# A nanobody against a bacterial acyl-CoA thioesterase

Our target was a bacterial acyl-CoA thioesterase, an enzyme that hydrolyzes acyl-CoA thioesters. The site spanned several strands, the loops beside them and parts of nearby helices.

Target sequence: MTTPAMAESHTFRHAVPIQIRFNDIDMMGHINNAKIQEYFDIGRVHYFMNLFGELFDGELALVIASNKTDFFYPVLFAHSVEVRTTIYHFGNKSLKMLQQICLVGDGSVVSSCDSVLVCFRKDTKETASIPAEWKETVEKFEGR

Starting nanobody: EVQLVESGGGLVQAGGSLRLSCVASGIDIDFNSIAWYRQPPGNERDWVATIMPRVTFYADSVKGRFTVSRDNAKNTLYLQMNSLEPEDTATYYCWDSVNKIWGQGTLVTVSS

Here is the predicted structure of the unmutated complex.
């Protein structure tokens, strides 16, 4: 199985370990795909909390407009996994985020999620420009 | 070359305390997500704690007893372990997910 080329070209500085719960597994002993999506959500929330301290406390919010999730290998209860997250592109009102779920140890990528998030004003529900300070904070964290 | 070197393990009585160190070279710990894991004898490695630039978080089994901190001048991560129990017996490792590197580990034995 080959890792997507975009995922291979990015360095991840943010990783959140996932504590797998017994209720996360299916009858086959595998983590079901809905739970894999929840793990990506956890990684995304922690990424924003780590960078900005408080998420969505101001007038602006980020919401997922689209994502593509690939499932490369099953995840078992005995595995140790982490969610890696990076923002790799800023548009005017949107950003692109790449996430991977990886096995701790050898670093094998078992799933990936490529997302587009759009910036909105909470009160008007209109799209808004991403503040320059958000971009600067991310780029400083990522070493760009 | 990226390296992580753990130290500070040893034998301690239940209820005691121990402080582990993880010295990093070739990376700047200010910006990376670094974690502590532990491997009990005969078992798989379990996550213990993670430190990031702005947040730390802990496995449920160690919350309130273990504290992660860092000394940026020494590029060193610390794990303060208090109220140790025999179940905390394990080899403790640092993990850098960016470079996919483990340290060599340091053994902690908690006697009853």
């Amino acid at each position: 199985m080959t890792t997507p080329a975009m995922a291979e070209s990015h360095t991840f500085r943010h990783a959140v370990p996932i504590q797998i719960r017994f209720n996360d597994i299916d009858m086959m002993g595998h983590i079901n795909n809905a739970k894999i999506q929840e793990y990506f959500d956890i990684g995304r929330v922690h990424y924003f909390m780590n960078l900005f301290g408080e998420l969505f406390d101001g007038e602006l919010a980020l919401v997922i407009a689209s994502n593509k999730t690939d499932f490369f290998y099953p995840v078992l209860f005995a595995h140790s996994v982490e969610v890696r997250t990076t923002i790799y592109h800023f548009g005017n009102k949107s950003l692109k985020m790449l996430q991977q779920i990886c096995l701790v140890g050898d670093g094998s990528v078992v799933s990936s999620c490529d997302s587009v998030l759009v910036c909105f004003r909470k009160d008007t529900k209109e799209t808004a420009s991403i503040p320059a300070e958000w971009k600067e904070t991310v780029e400083k964290f990522e070493g760009r | 070359e990226v390296q992580l070197v753990e130290s500070g393990g040893g034998l301690v009585q239940a209820g005691g305390s121990l402080r582990l160190s993880c010295v990093a070279s070739g990376i700047d710990i200010d910006f990376n997500s670094i974690a502590w894991y532990r491997q009990p004898p005969g078992n798989e490695r379990d996550w213990v704690a993670t430190i990031m630039p702005r947040v730390t978080f802990y496995a449920d089994s160690v919350k309130g007893r273990f504290t992660v901190s860092r000394d940026n001048a020494k590029n060193t991560l610390y794990l303060q372990m208090n109220s140790l129990e025999p179940e905390d017996t394990a080899t403790y490792y640092c993990w850098d997910s960016v470079n996919k590197i483990w340290g060599q580990g340091t053994l902690v034995t908690v006697s009853s």

Residues are numbered sequentially along each chain, not by an antibody scheme. All structures and binding effects were computed, and would need experiments to confirm them.

At the start, the binder's CDR1 lay along target Arg13 to Ala15, CDR2 reached Asn50, and CDR3 met Glu82, Arg84 and the loop around Gly107. Each variant was built from, and compared with, the best design so far, which we'll call the reference.

## The three binding loops

We begin with binder phenylalanine 31 to arginine, together with valine 98 to alanine. Phe31 only grazed target Arg13, Lys140 and Phe141, while Val98 rested against Arg13. The predicted binding outcome, relative to the start, was a gain, and both mutations were kept. Arg31 hydrogen-bonded to the backbone of target Phe141, despite lying near positively charged Arg13, and Ala98 made little contact. The new bond may have helped, but this variant could not separate the mutations.

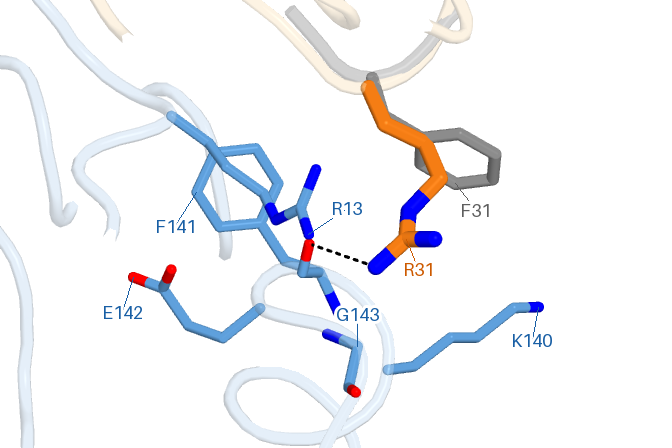
Binder phenylalanine 31 to arginine, with the old side chain gray, the new one orange, and target residues including Arg13 and Phe141 blue. Dashes in these pictures mark polar contacts in a single prediction; the text follows the consensus of the predictions, so the two can differ.

Next came binder proline 53 to valine, in CDR2, where the proline leaned on target Phe141. For this variant, predicted association was strongly favored over the reference, and the mutation was carried forward. Val53 kept that contact and added a backbone hydrogen bond to target Asn50, while binder Arg31 settled against Phe141. Proline lacks an amide hydrogen, so a likely explanation is that valine freed the backbone to bond while remaining hydrophobic.

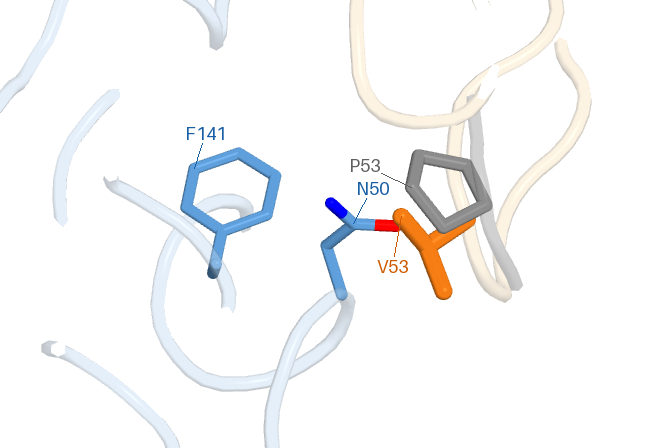
Binder proline 53 to valine, beside target Asn50 and Phe141.

Binder serine 97 to arginine changed a CDR3 residue that hydrogen-bonded to target Glu82. With this mutation, contact with the target was expected to weaken greatly. The complex could not be modelled reliably, so we can only guess that arginine was too bulky there.

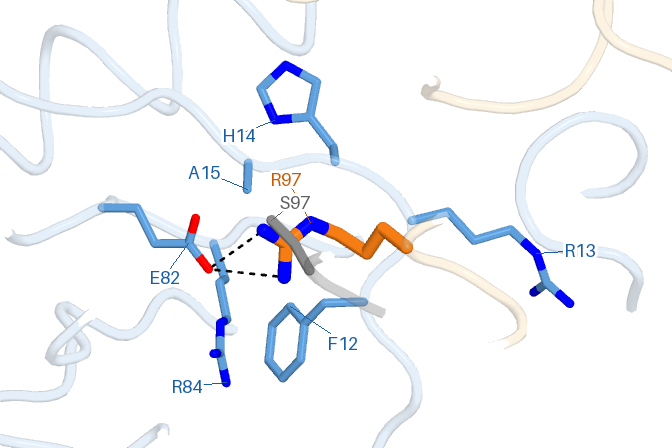
Binder serine 97 to arginine, near target Arg13, Glu82 and Arg84.

## Around target Arg13, Phe141 and Gly107

Binder arginine 31 to phenylalanine restored the starting residue. The arginine lay against target Arg13 and Phe141 and bonded to the latter's backbone. With phenylalanine in place, modelled engagement was worse than the reference's. The ring touched Phe141 without bonding, and binder Asn32 lost its hydrogen bond to Arg13. This single mutation suggested that arginine contributed in its own right, probably through those bonds.

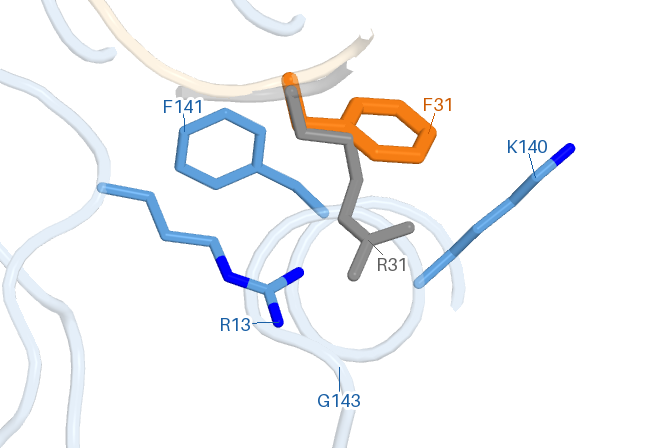
Binder arginine 31 to phenylalanine, with target Arg13, Lys140 and Phe141.

Another variant paired binder asparagine 32 to tyrosine with lysine 100 to threonine. Asn32 hydrogen-bonded to target Arg13; Lys100 lay against target Arg84 and Gly107 and bonded to the Gly107 backbone. The pair was computed to destabilize the complex greatly. Tyr32 rested on Arg13 and Thr100 on target Asp106, with both bonds gone. Either loss might have mattered, and new bonds from binder Ser97 to Arg84 apparently did not compensate.

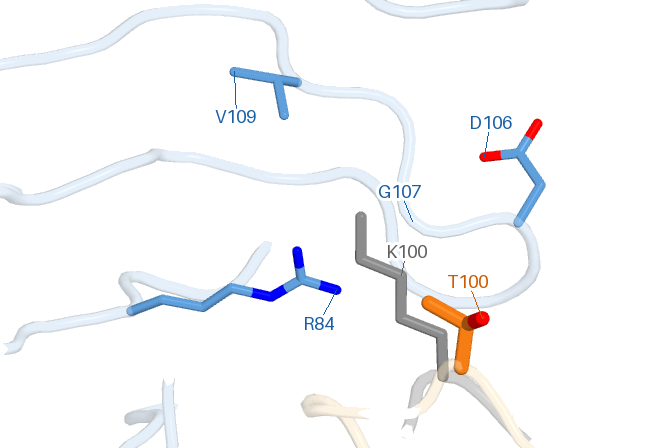
Binder lysine 100 to threonine, with target Arg84, Asp106 and Gly107.

Binder lysine 100 to alanine, on its own, removed the side chain that reached target Gly107, along with its positive charge near Arg84. The prediction was a large regression from the reference. Alanine scarcely reached the target loop, the Gly107 bond vanished, and CDR1 lost contacts too. Lysine's reach and bonding seemed to outweigh any repulsion from Arg84.

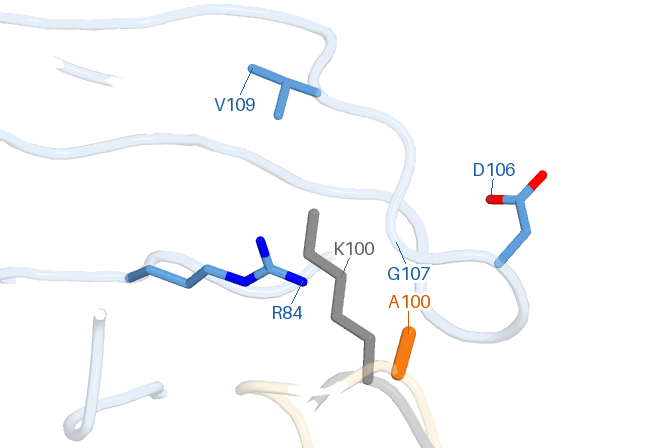
Binder lysine 100 to alanine, with target Arg84, Asp106 and Gly107.

Then came binder arginine 31 to aspartate with lysine 100 to methionine. The old residues bonded to the backbones of target Phe141 and Gly107, respectively, each near a target arginine. Against the reference, the computed binding outcome was a large loss. Asp31 hardly met Arg13 despite its complementary charge, and Met100 touched Gly107 without bonding. Neither side chain can donate a hydrogen bond, a plausible cause, though their shares remained unknown.

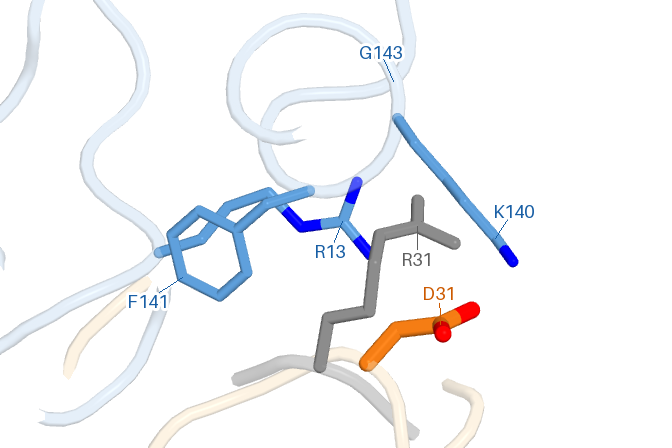
Binder arginine 31 to aspartate, with target Arg13, Lys140 and Phe141.

Binder lysine 100 to valine put a branched hydrophobic residue where lysine met target Arg84 and Gly107. Predicted association was strongly disfavored relative to the reference. Valine nestled against target Asp106 and Gly107, but the Gly107 bond disappeared, as did the hydrogen bonds of binder Arg31 and Asn32. Packing alone appeared to be a poor substitute for lysine's amino group.

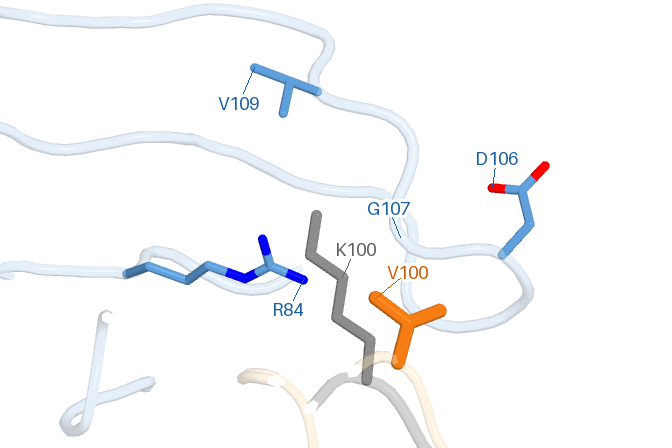
Binder lysine 100 to valine, with target Arg84, Asp106 and Gly107.

Binder arginine 31 to tyrosine placed a polar ring where arginine touched target Arg13 and bonded to Phe141. With this mutation, binding was expected to weaken. Tyr31 lay against target Lys140 and Phe141, but its hydroxyl did not take over the backbone bond, and binder Asn32 lost its bond to Arg13. As with phenylalanine, ring contact probably could not replace those bonds.

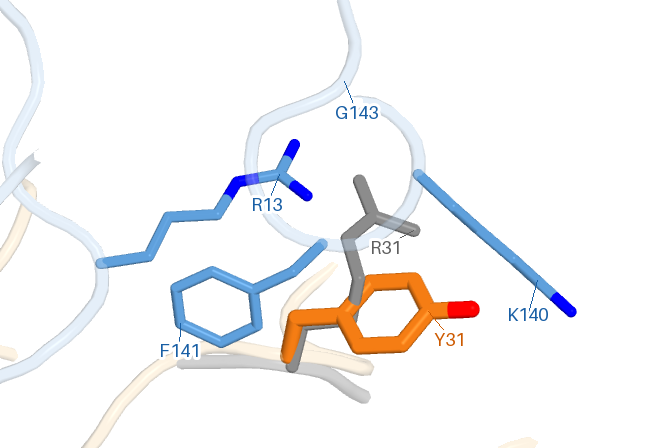
Binder arginine 31 to tyrosine, with target Arg13, Lys140 and Phe141.

## Along and beside target Arg13 to Pro17

Binder serine 33 to threonine came with threonine 50 to valine. Ser33 paired backbone to backbone with target Arg13, also bonded to the Arg13 and Ala15 backbones, and touched His14 and Ala15; Thr50 sat against target Pro17. The pair was predicted to destabilize the complex severely. Val50 still met Pro17, whereas Thr33 lost the backbone pairing and the His14 contact. Its extra methyl may have crowded the strand, although neither mutation was tested alone.

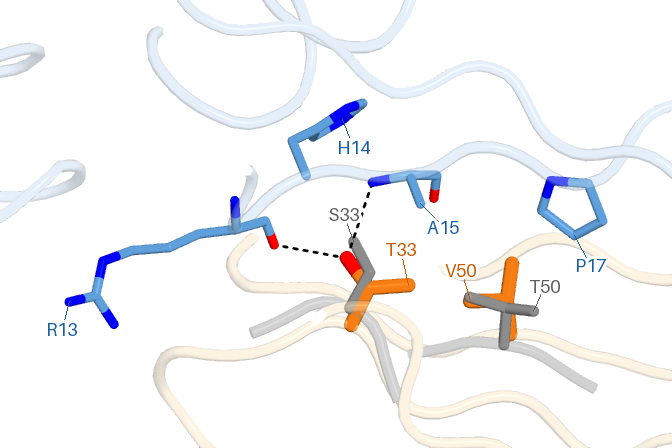
Binder serine 33 to threonine and threonine 50 to valine, with target Arg13, His14, Ala15 and Pro17.

Binder asparagine 32 to lysine changed a hydrogen-bond partner of target Arg13. With lysine in place, modelled engagement was far worse than the reference's. Lys32 touched Arg13 without bonding, and binder Arg31 no longer packed against target Phe141. The likely difficulty was that lysine, unlike asparagine, has no side-chain acceptor to offer an arginine.

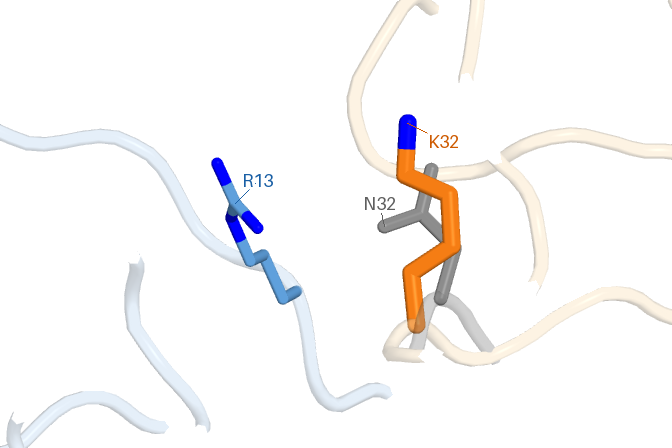
Binder asparagine 32 to lysine, beside target Arg13.

Binder arginine 31 to isoleucine revisited the residue spanning target Arg13 and Phe141. The prediction was a steep regression from the reference. Isoleucine touched both, but the Phe141 backbone bond and binder Asn32's bond to Arg13 were lost, again suggesting that polar contacts mattered. The contacts did not clearly explain why it fared worse than the rings.

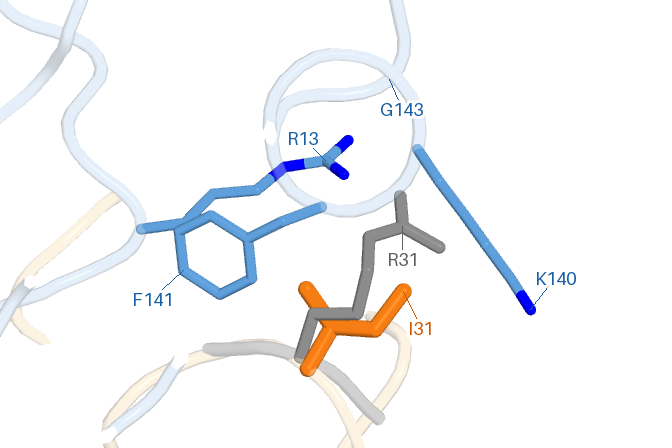
Binder arginine 31 to isoleucine, with target Arg13, Lys140 and Phe141.

Binder asparagine 32 to alanine trimmed the residue bonded to target Arg13. The computed outcome, against the reference, was a large loss in binding. Alanine only brushed Arg13, and its neighbors Arg31 and Ser33 lost packing against the target. Since alanine added neither bulk nor charge, the missing hydrogen bond looked like the common thread at this position.

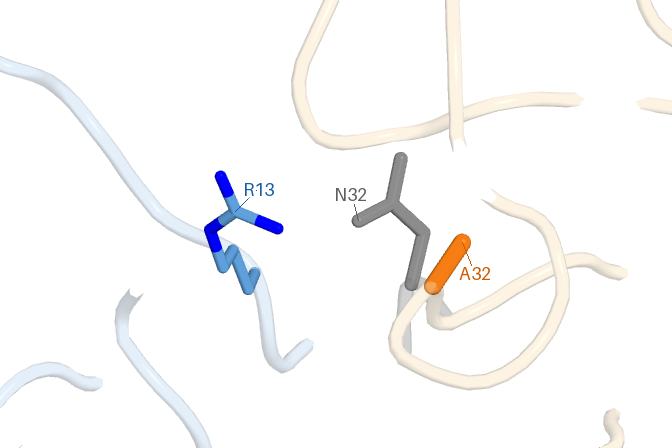
Binder asparagine 32 to alanine, beside target Arg13.

Binder phenylalanine 57 to leucine altered a CDR2 residue that, in the reference, touched target Val16, Pro17 and His46. Predicted association was favored over the reference, and this variant took its place. Of those contacts, Leu57 retained only His46. The smaller side chain may have fitted more comfortably, but the contacts alone did not explain the gain.

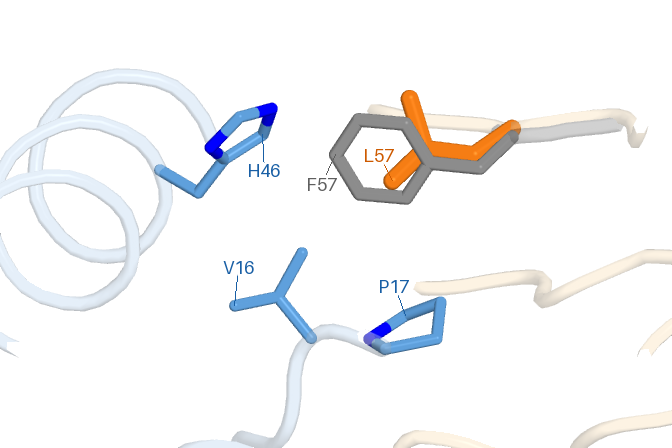
Binder phenylalanine 57 to leucine, with target Val16, Pro17 and His46.

Binder serine 33 to valine was combined with serine 97 to glycine. Ser33 bonded to the target backbone at Arg13 and Ala15, while Ser97 bonded to target Glu82 and, through its own backbone, to Arg84. With both mutations, contact was expected to weaken sharply. No dependable binding geometry emerged. Losing the hydroxyls, crowding the strand or loosening CDR3 could each have contributed.

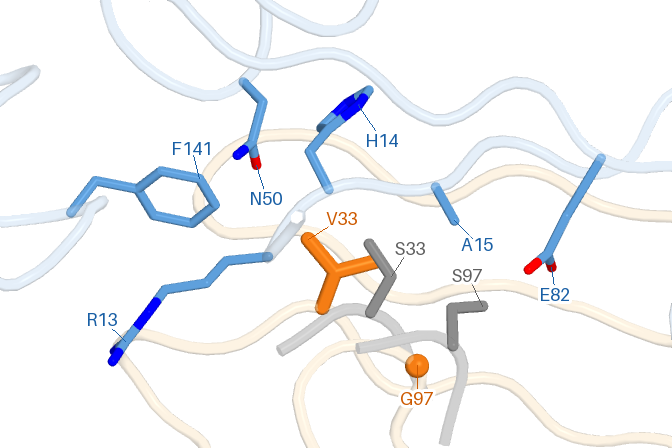
Binder serine 33 to valine and serine 97 to glycine, with target residues including Arg13, Ala15 and Glu82.

## The whole interface

The best design carried phenylalanine 31 to arginine, proline 53 to valine, phenylalanine 57 to leucine and valine 98 to alanine. It was predicted to bind far better than the start, with a confidently modelled interface.

Final nanobody: EVQLVESGGGLVQAGGSLRLSCVASGIDIDRNSIAWYRQPPGNERDWVATIMVRVTLYADSVKGRFTVSRDNAKNTLYLQMNSLEPEDTATYYCWDSANKIWGQGTLVTVSS

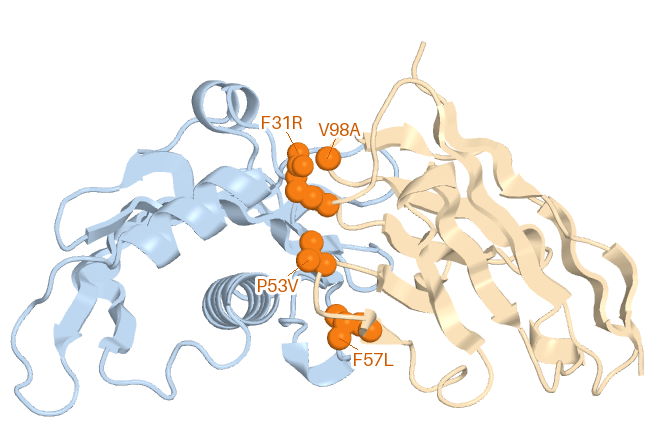
The final complex, with the target pale blue, the binder pale orange, and side chains that differ from the start as orange spheres.

So what did this target want? The predictions favored long hydrogen-bond donors, binder Arg31 and Lys100, reaching the target backbone at Phe141 and Gly107 even beside like charges. They favored compact polar residues as well: Asn32 for target Arg13 and, on less direct evidence, Ser33 along the strand and Ser97 by target Glu82.

In CDR2, they preferred valine to proline at 53, with a backbone bond to target Asn50, and leucine to phenylalanine at 57. Binder Met52, Arg54, Trp95 and Trp102 also carried the interface but were never varied. The predictions argued against arginine at 97 and, most consistently, against trading a hydrogen bond for packing alone.